Biochemist: Which surface of the target does this nanobody cover?

Structural biologist: A largely hydrophobic patch of helices and adjoining loops on an anti-sigma factor antagonist from unclassified Acidobacteriota. The structures are computer models, and every effect on binding is predicted from them, not measured.

Biochemist: Here are the sequences, numbered straight along each chain without an antibody scheme.

Target: MIFLIWYNLNRTKGSSQSIVLLMKEKAMINLEKKENPEKKGVIISVDGKIDTNGTEALREKIRESLDDVDLRFVIIDLAKCDFITSVGLGMLVGAHKKANAIGKKLAFVNLHKNIESIFRITNLYTFFNVSSKAGQVWGE

Starting nanobody: EVQLQASGGGLVQAGGSLRLSCAASRSLSSFLQMGWYRQAPGKQRELVASILGEYTLPYPDSVKGRFAISRDNAENTVYLQMNSLKPEDTAVYYCNTLDGDFRAFWGQGTQVTVSS

This is the structural model for those sequences.
């Protein structure tokens, strides 16, 4: 889906044609949060690529969740994510270390085979908290 | 196109120390990950130490507290400091790197032999 954003520079066109500029280029990744207050957890579902833009969007969602005093578990659901850059991977390592430092648990579930392979060749599979399902992370 | 040269192996008595070096033909900042593996006769190659980005990953229990990985970006060299060596540390040690496309490059091994 393409969104056009009003840039305050569209005066170069005729005034009779209004251009409604929507949000630009946020369609590369979709991030959906679903909270479980009873378990003090949140699931961030990643649909798309953890590339340059996807890394920054995901970093912000993780930061918001780690800063939330009501949350103890932050779960990244990678079922619809089959691509990650080296920069994205470094971001996840940093987020994992931050979560540990503040007494929270960052975990990964539903790894696509491509992501699992990358976690394994980089020796991160045992470094990260990897589980099959969110319930296994918060004790169901 | 990436050349890694490992050196510093040799014969050492139990309880001794060795420092392995791995010189890279390219700036270390161009790699996602740098690491050391070892392979003893009849065993599978195992990870000993790794740096990913700016992070040193946890060491295996078999070497934790005795081995330390480090790097010198100015010399394009990765090091493995091995202290309190045991006979079971006897192996061929390999350095490796991964680039940003997850391609692996391996150095030639250097033999470490720890006598009792």
């Amino acid at each position: 889906m393409i969104f056009l954003i009003w840039y305050n520079l569209n005066r170069t066109k005729g005034s009779s044609q209004s251009i409604v500029l929507l949000m630009k280029e946020k369609a590369m990744i979709n991030l959906e949060k679903k909270e479980n207050p009873e378990k003090k957890g949140v699931i961030i579902s990643v649909d798309g690529k953890i590339d340059t833009n996807g890394t920054e969007a995901l970093r912000e969602k993780i930061r918001e969740s780690l800063d939330d005093v009501d949350l103890r578990f932050v779960i990244i659901d990678l079922a619809k994510c089959d691509f990650i850059t080296s920069v994205g991977l470094g971001m996840l390592v940093g987020a994992h270390k931050k979560a540990n430092a503040i007494g929270k648990k960052l975990a990964f579930v539903n790894l696509h085979k491509n992501i699992e392979s990358i976690f394994r060749i980089t020796n991160l599979y045992t470094f990260f908290n990897v589980s099959s399902k969110a319930g296994q992370v918060w004790g169901e | 196109e990436v050349q890694l040269q490992a050196s510093g192996g040799g014969l050492v008595q139990a309880g001794g120390s060795l420092r392995l070096s791995c010189a890279a033909s390219r700036s270390l900042s161009s790699f996602l990950q740098m690491g050391w593996y070892r392979q003893a006769p009849g065993k599978q190659r195992e990870l000993v130490a790794s740096i990913l980005g700016e992070y040193t990953l946890p060491y295996p229990d078999s070497v934790k507290g005795r081995f330390a990985i480090s790097r010198d970006n100015a010399e394009n060299t990765v090091y493995l400091q091995m202290n309190s060596l045991k006979p079971e540390d006897t192996a061929v040690y390999y350095c490796n790197t991964l680039d940003g496309d997850f391609r692996a490059f391996w150095g030639q091994g250097t033999q470490v032999t720890v006598s009792s």

Each round mutates the parent, the best design so far. What does Leu57 to Phe do?

Structural biologist: Leu57, in CDR2, rests against the target's Leu124. Predicted binding is much weaker with Phe. No reliable pose emerges, so I can only suspect that the ring is too bulky.

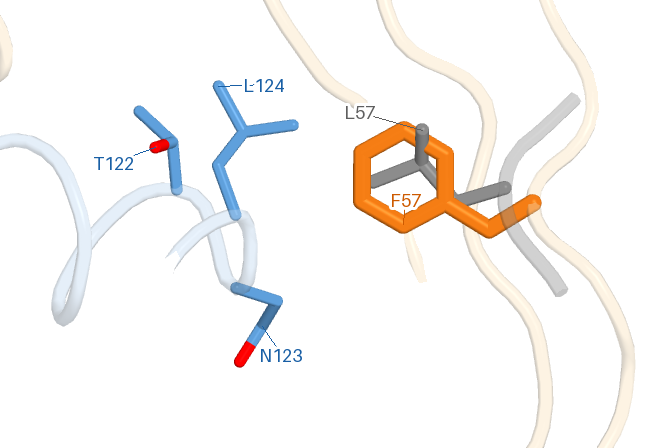
Leu57 to Phe near target Thr122, Asn123 and Leu124, with the old side chain gray, the new one orange and target residues blue. Dashes in these pictures mark polar contacts in a single prediction; the text goes by what most predictions agree on, which may be fewer bonds.

Biochemist: And Leu98 to Phe, in CDR3?

Structural biologist: Leu98 lies against the target's Ile121 and Thr122. The mutant ranks lower, and its placement is uncertain. A rigid ring may not fit where leucine does.

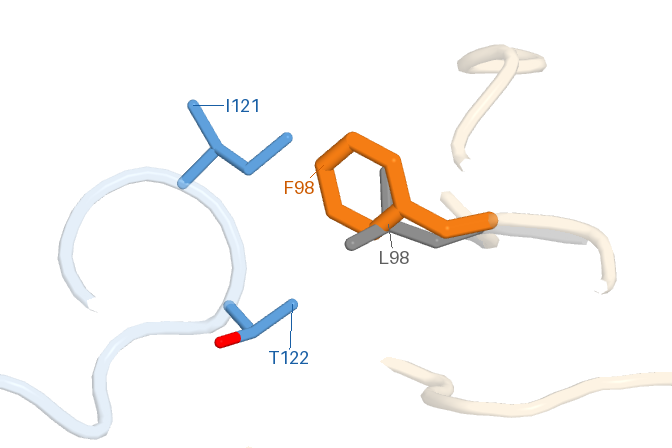
Leu98 to Phe beside target Ile121 and Thr122.

Biochemist: What about Gln33 to Ser with Leu52 to Phe?

Structural biologist: Gln33 touches the target's Thr122 and hydrogen-bonds to its backbone, while Leu52 contacts Thr122 and Leu124. Predicted affinity is about unchanged, so the parent stays. In a different pose, Ser33 only grazes target Ser86 and Phe52 adds Leu89. The lost bond and extra packing may cancel.

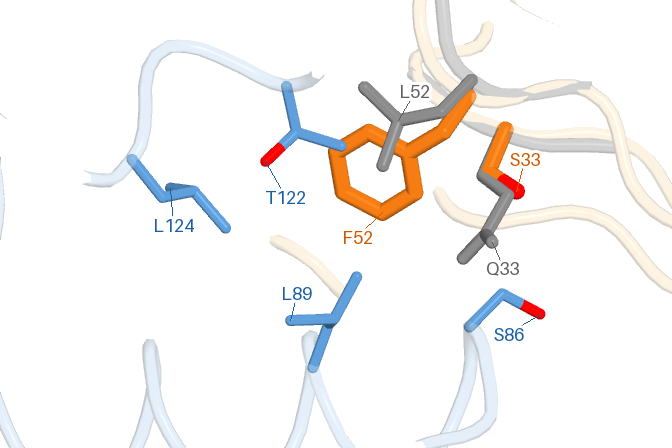
Gln33 to Ser and Leu52 to Phe near target Ser86, Leu89, Thr122 and Leu124, with the old binder laid onto the new pose.

Biochemist: How does Phe102 to Ile fare?

Structural biologist: Phe102 spans the target's Leu89, Ile118, Ile121 and Thr122. The mutation is predicted to weaken binding. Isoleucine keeps only Ile121, apparently lacking the reach to cover this patch.

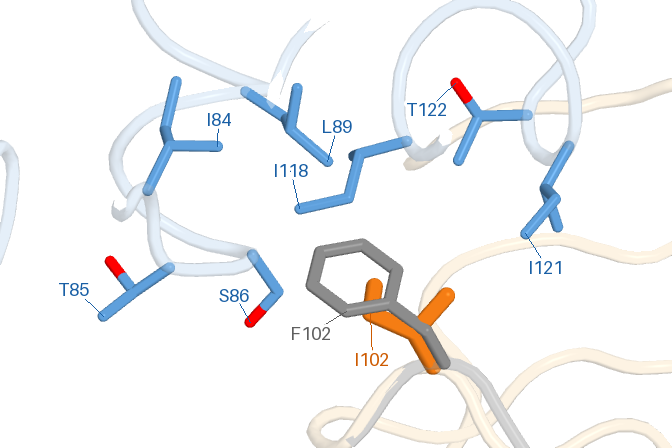
Phe102 to Ile among target Leu89, Ile118, Ile121 and Thr122.

Biochemist: And Phe102 to Leu?

Structural biologist: That replaces the same ring over the same patch, and it also ranks lower. The pose is unreliable, but both results suggest that greasiness alone cannot substitute for a broad aromatic face.

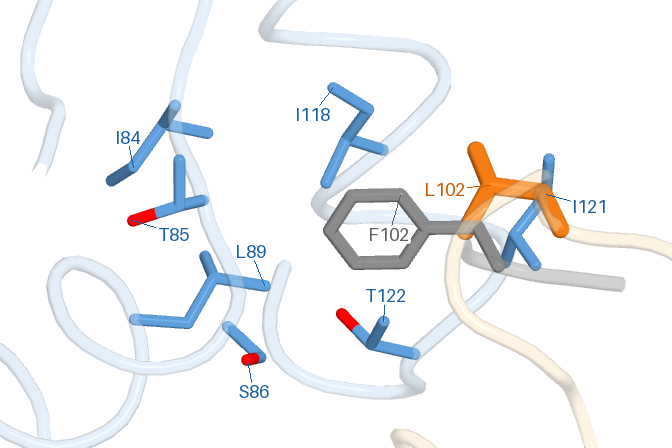
Phe102 to Leu among target Leu89, Ile118, Ile121 and Thr122.

Biochemist: What happens with Tyr55 to Arg?

Structural biologist: Tyr55 lies along the target's Val93, Gly94 and Lys97. Predicted affinity is lower, with no dependable pose. Putting a positive charge beside the lysine plausibly causes repulsion.

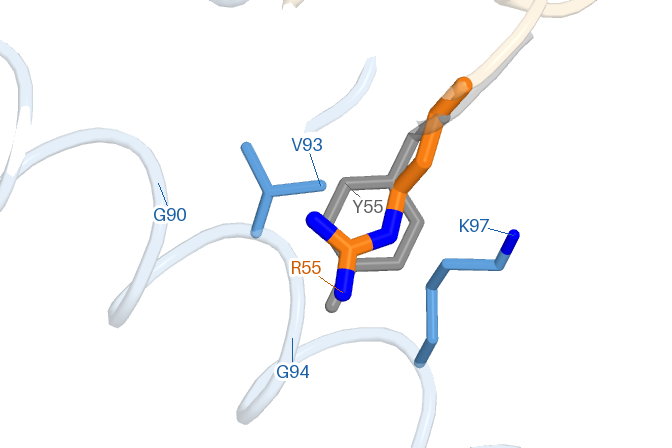
Tyr55 to Arg near target Val93, Gly94 and Lys97.

Biochemist: What about Met34 to Val, in CDR1?

Structural biologist: Met34 makes no consistent contact with the target. The mutant ranks higher and becomes the parent. Val34 makes none either, so contacts don't explain the gain.

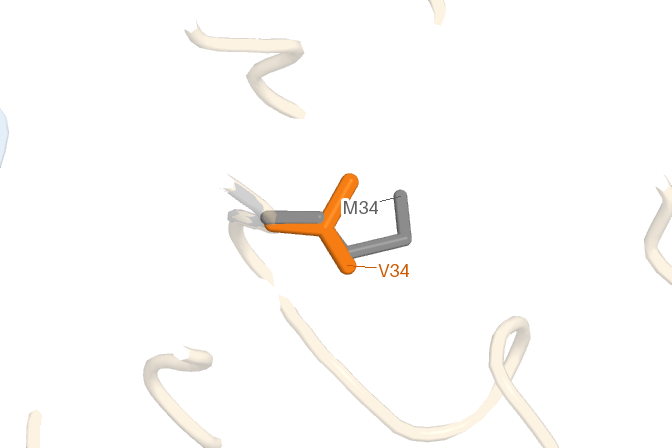
Met34 to Val, with no target residue close enough to draw.

Biochemist: Now Pro58 to Gly with Leu98 to His?

Structural biologist: Pro58 meets the target's Phe127, and Leu98 its Ile121 and Thr122. The pair is predicted to be highly damaging, and the nanobody finds no convincing placement. Both mutations give up nonpolar surface, and glycine may loosen the backbone, but I cannot divide the blame.

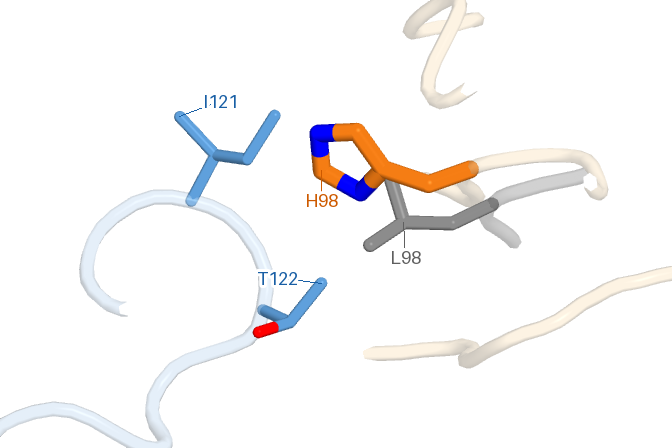
Leu98 to His beside target Ile121 and Thr122.

Biochemist: And Pro58 to Ile alone?

Structural biologist: Again the proline starts against target Phe127. Predicted binding is stronger, and Ile58 is carried forward. It holds Phe127 and adds Asn123. The binder's Thr56 now touches Phe127 and Lys97, hydrogen-bonding to the latter, although Tyr55 loses its packing on Val93 and Lys97, and Gln33 its backbone bond to Thr122. Replacing proline may let CDR2 settle differently.

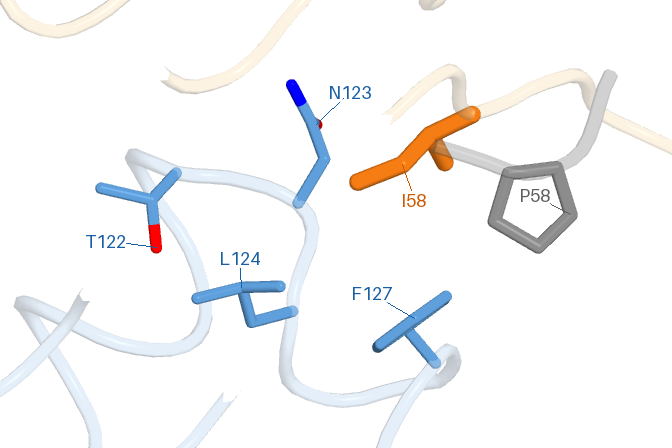
Pro58 to Ile near target Asn123 and Phe127.

Biochemist: What does Leu52 to Phe do by itself?

Structural biologist: In this parent, Leu52 contacts target Leu124. The mutant ranks far lower. Phe52 adds Leu89, Val93 and Thr122, and Tyr55 returns to the Val93 helix, but Thr56 loses Lys97 and Gln33 loses Thr122. In this setting, the ring's extra packing seems to come at its neighbors' expense.

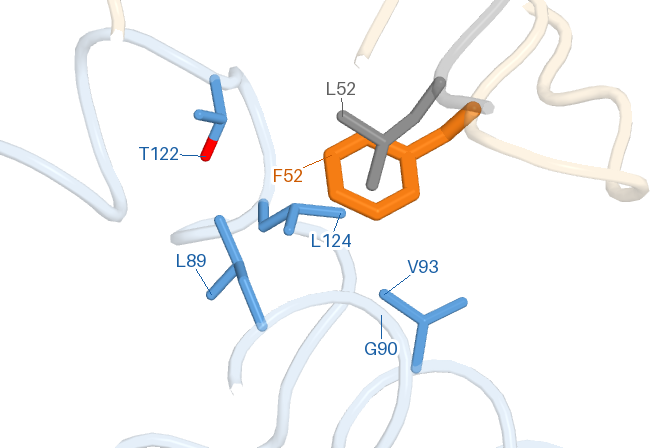
Leu52 to Phe among target Leu89, Val93, Thr122 and Leu124.

Biochemist: How about Ser50 to Asp?

Structural biologist: Ser50 just brushes the target's Asn123. Predicted affinity is much lower with Asp, and no trustworthy pose remains. There may be too little room or water here for a carboxylate.

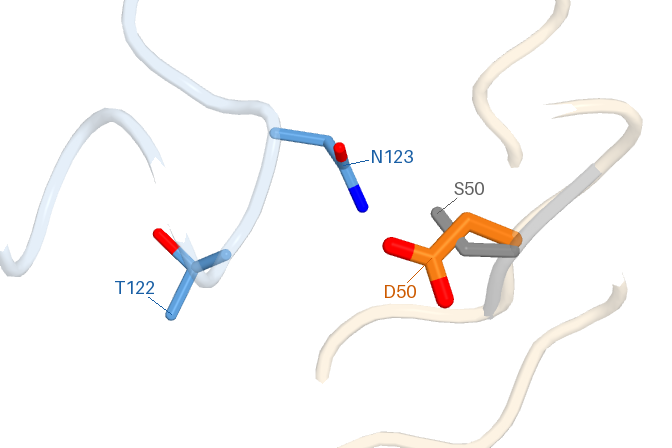
Ser50 to Asp near target Thr122 and Asn123, with the variant laid onto the earlier design's pose.

Biochemist: And Ser50 to Thr?

Structural biologist: Starting from that same light touch on Asn123, this is predicted to weaken binding. Thr50 makes no more of the contact, and the binder's Thr56 stops packing against target Lys97. Even an added methyl may crowd the site.

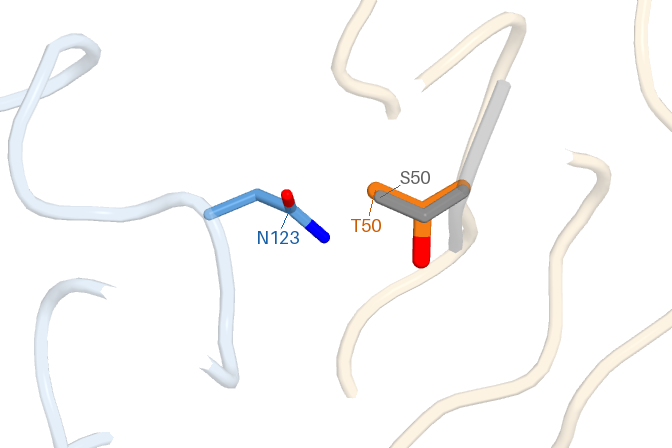
Ser50 to Thr beside target Asn123.

Biochemist: What about Tyr55 to Asp?

Structural biologist: By now Tyr55 only skims the target's Lys97. Predicted affinity is higher, so Asp55 joins the parent. It forms a salt bridge with Lys97, probably a better use of the position than a nearly idle ring, and consistent with arginine's earlier result.

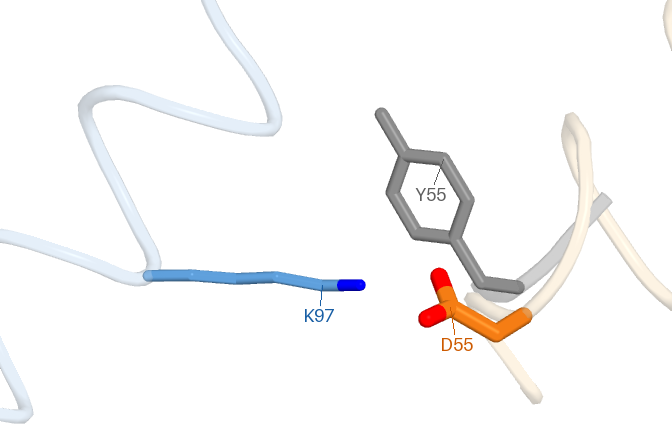
Tyr55 to Asp beside target Lys97.

Biochemist: Then Leu52 to Thr with Ile58 to Tyr?

Structural biologist: Leu52 sits against the target's Thr122 and Leu124, Ile58 against its Asn123 and Phe127. This design ranks much lower and has no clear pose. Threonine may underfill one site, or tyrosine overfill the other.

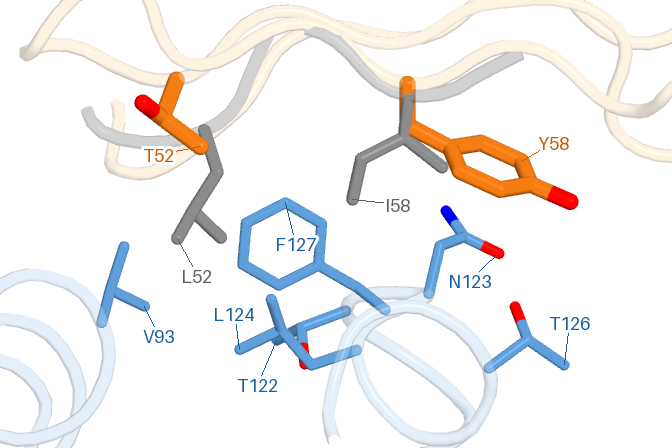
Leu52 to Thr and Ile58 to Tyr near target Thr122, Asn123, Leu124 and Phe127, with the variant laid onto the earlier design's pose.

Biochemist: And Asp55 to Tyr with Ile58 to Leu?

Structural biologist: Asp55 pairs with target Lys97, while Ile58 touches Asn123 and Phe127. Together the mutations are predicted to weaken binding greatly. Leu58 keeps both partners, but Tyr55 finds no lasting contact and Thr56 lets go of Lys97. Losing that lysine is a likely cause, though leucine's shape may contribute.

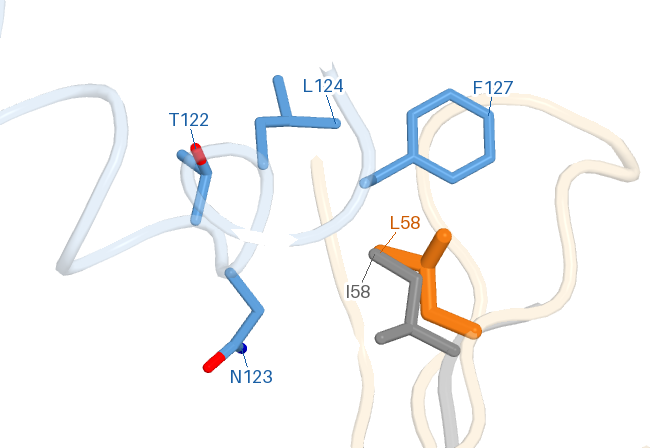
Ile58 to Leu near target Asn123 and Phe127.

Biochemist: What of Leu32 to Val with Phe102 to Leu?

Structural biologist: Leu32 touches target Ser86, and Phe102 here covers Ser86, Leu89, Ile118 and Thr122. Predicted binding is far weaker. Val32 retains Ser86, but Leu102 keeps only Leu89 and Ile118, and the binder's Leu52 slips off Thr122. The earlier rounds point to the missing ring, without clearing valine.

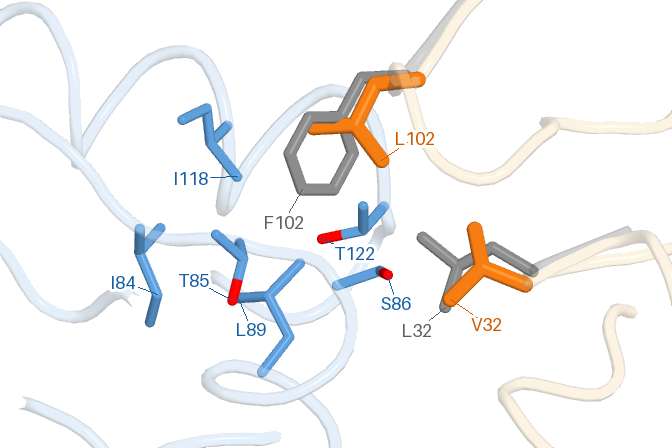
Leu32 to Val and Phe102 to Leu near target Ser86, Leu89, Ile118 and Thr122.

Biochemist: What about Leu52 to Phe with Gly100 to Arg?

Structural biologist: Leu52 contacts the target's Thr122 and Leu124, and Gly100 scarcely reaches its Ser86. The pair is predicted to be advantageous, and both are kept. Phe52 extends to Leu89, Gly90 and Val93, while Arg100 still only grazes Ser86. Phe52 alone ranked far lower when position 55 was tyrosine. Perhaps Asp55 now lets the ring fit while Thr56 holds Lys97, but Arg100 could matter too.

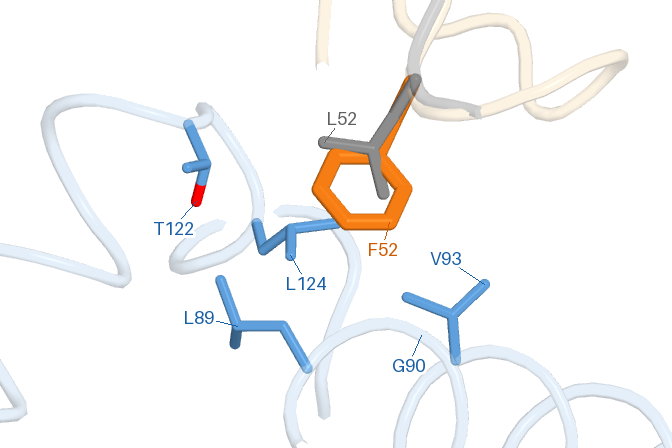
Leu52 to Phe among target Leu89, Gly90, Val93, Thr122 and Leu124.

Biochemist: And Thr56 to Pro with Leu98 to Val?

Structural biologist: Thr56 touches the target's Val93, Lys97 and Phe127, hydrogen-bonding to Lys97, and Leu98 covers Ile121 and Thr122. Predicted affinity is lower, so the parent stands. Pro56 has no stable contact and the shorter Val98 keeps only Ile121. Either loss could be responsible.

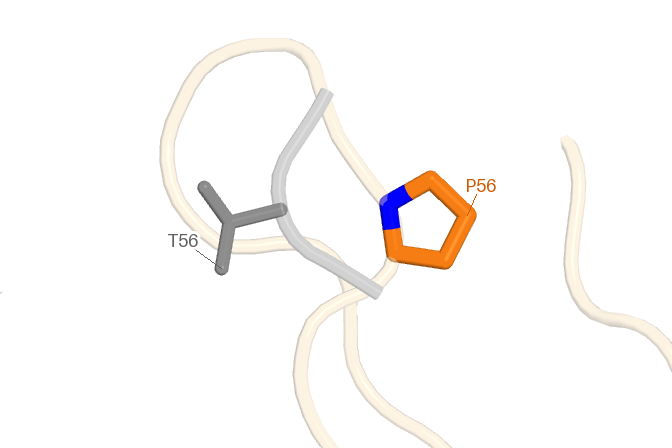
Thr56 to Pro, with the old binder laid onto the new pose and no target residue close enough to draw.

Biochemist: Which design comes out best overall?

Structural biologist: The one carrying Val34, Phe52, Asp55, Ile58 and Arg100. It ranks far higher than the start, and its interface is modelled with confidence.

Final nanobody: EVQLQASGGGLVQAGGSLRLSCAASRSLSSFLQVGWYRQAPGKQRELVASIFGEDTLIYPDSVKGRFAISRDNAENTVYLQMNSLKPEDTAVYYCNTLDRDFRAFWGQGTQVTVSS

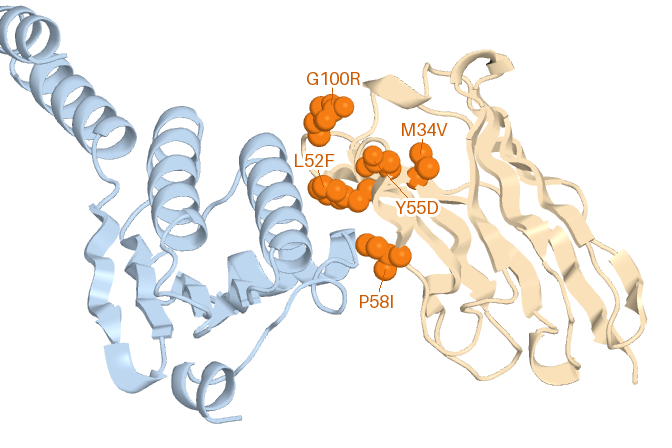
The final complex, with the target pale blue, the binder pale orange and side chains that differ from the start as orange spheres.

Biochemist: So what does this target want from a binder?

Structural biologist: The predictions favor well-fitted hydrophobic packing with polar anchors alongside. On the binder, that means an aromatic Phe102 over target Leu89, Ile118, Ile121 and Thr122, Leu98 beside it, and Ile58 against Asn123 and Phe127. The target's Lys97 is best met by an acid at 55 and a hydrogen-bonding Thr56. Phe52 can span from Val93 to Leu124, but is favored only in the company of Asp55 and Arg100. Val34 helps without touching the target. The framework's Tyr37 and Leu47 hold target Asn123 in the model, though neither is varied.

The predictions argue against rings at 57 or 98, smaller aliphatic residues at 102, enlarging Ser50, and a positive charge at 55. They also warn against adding packing at one position if it pulls CDR2 away from Lys97.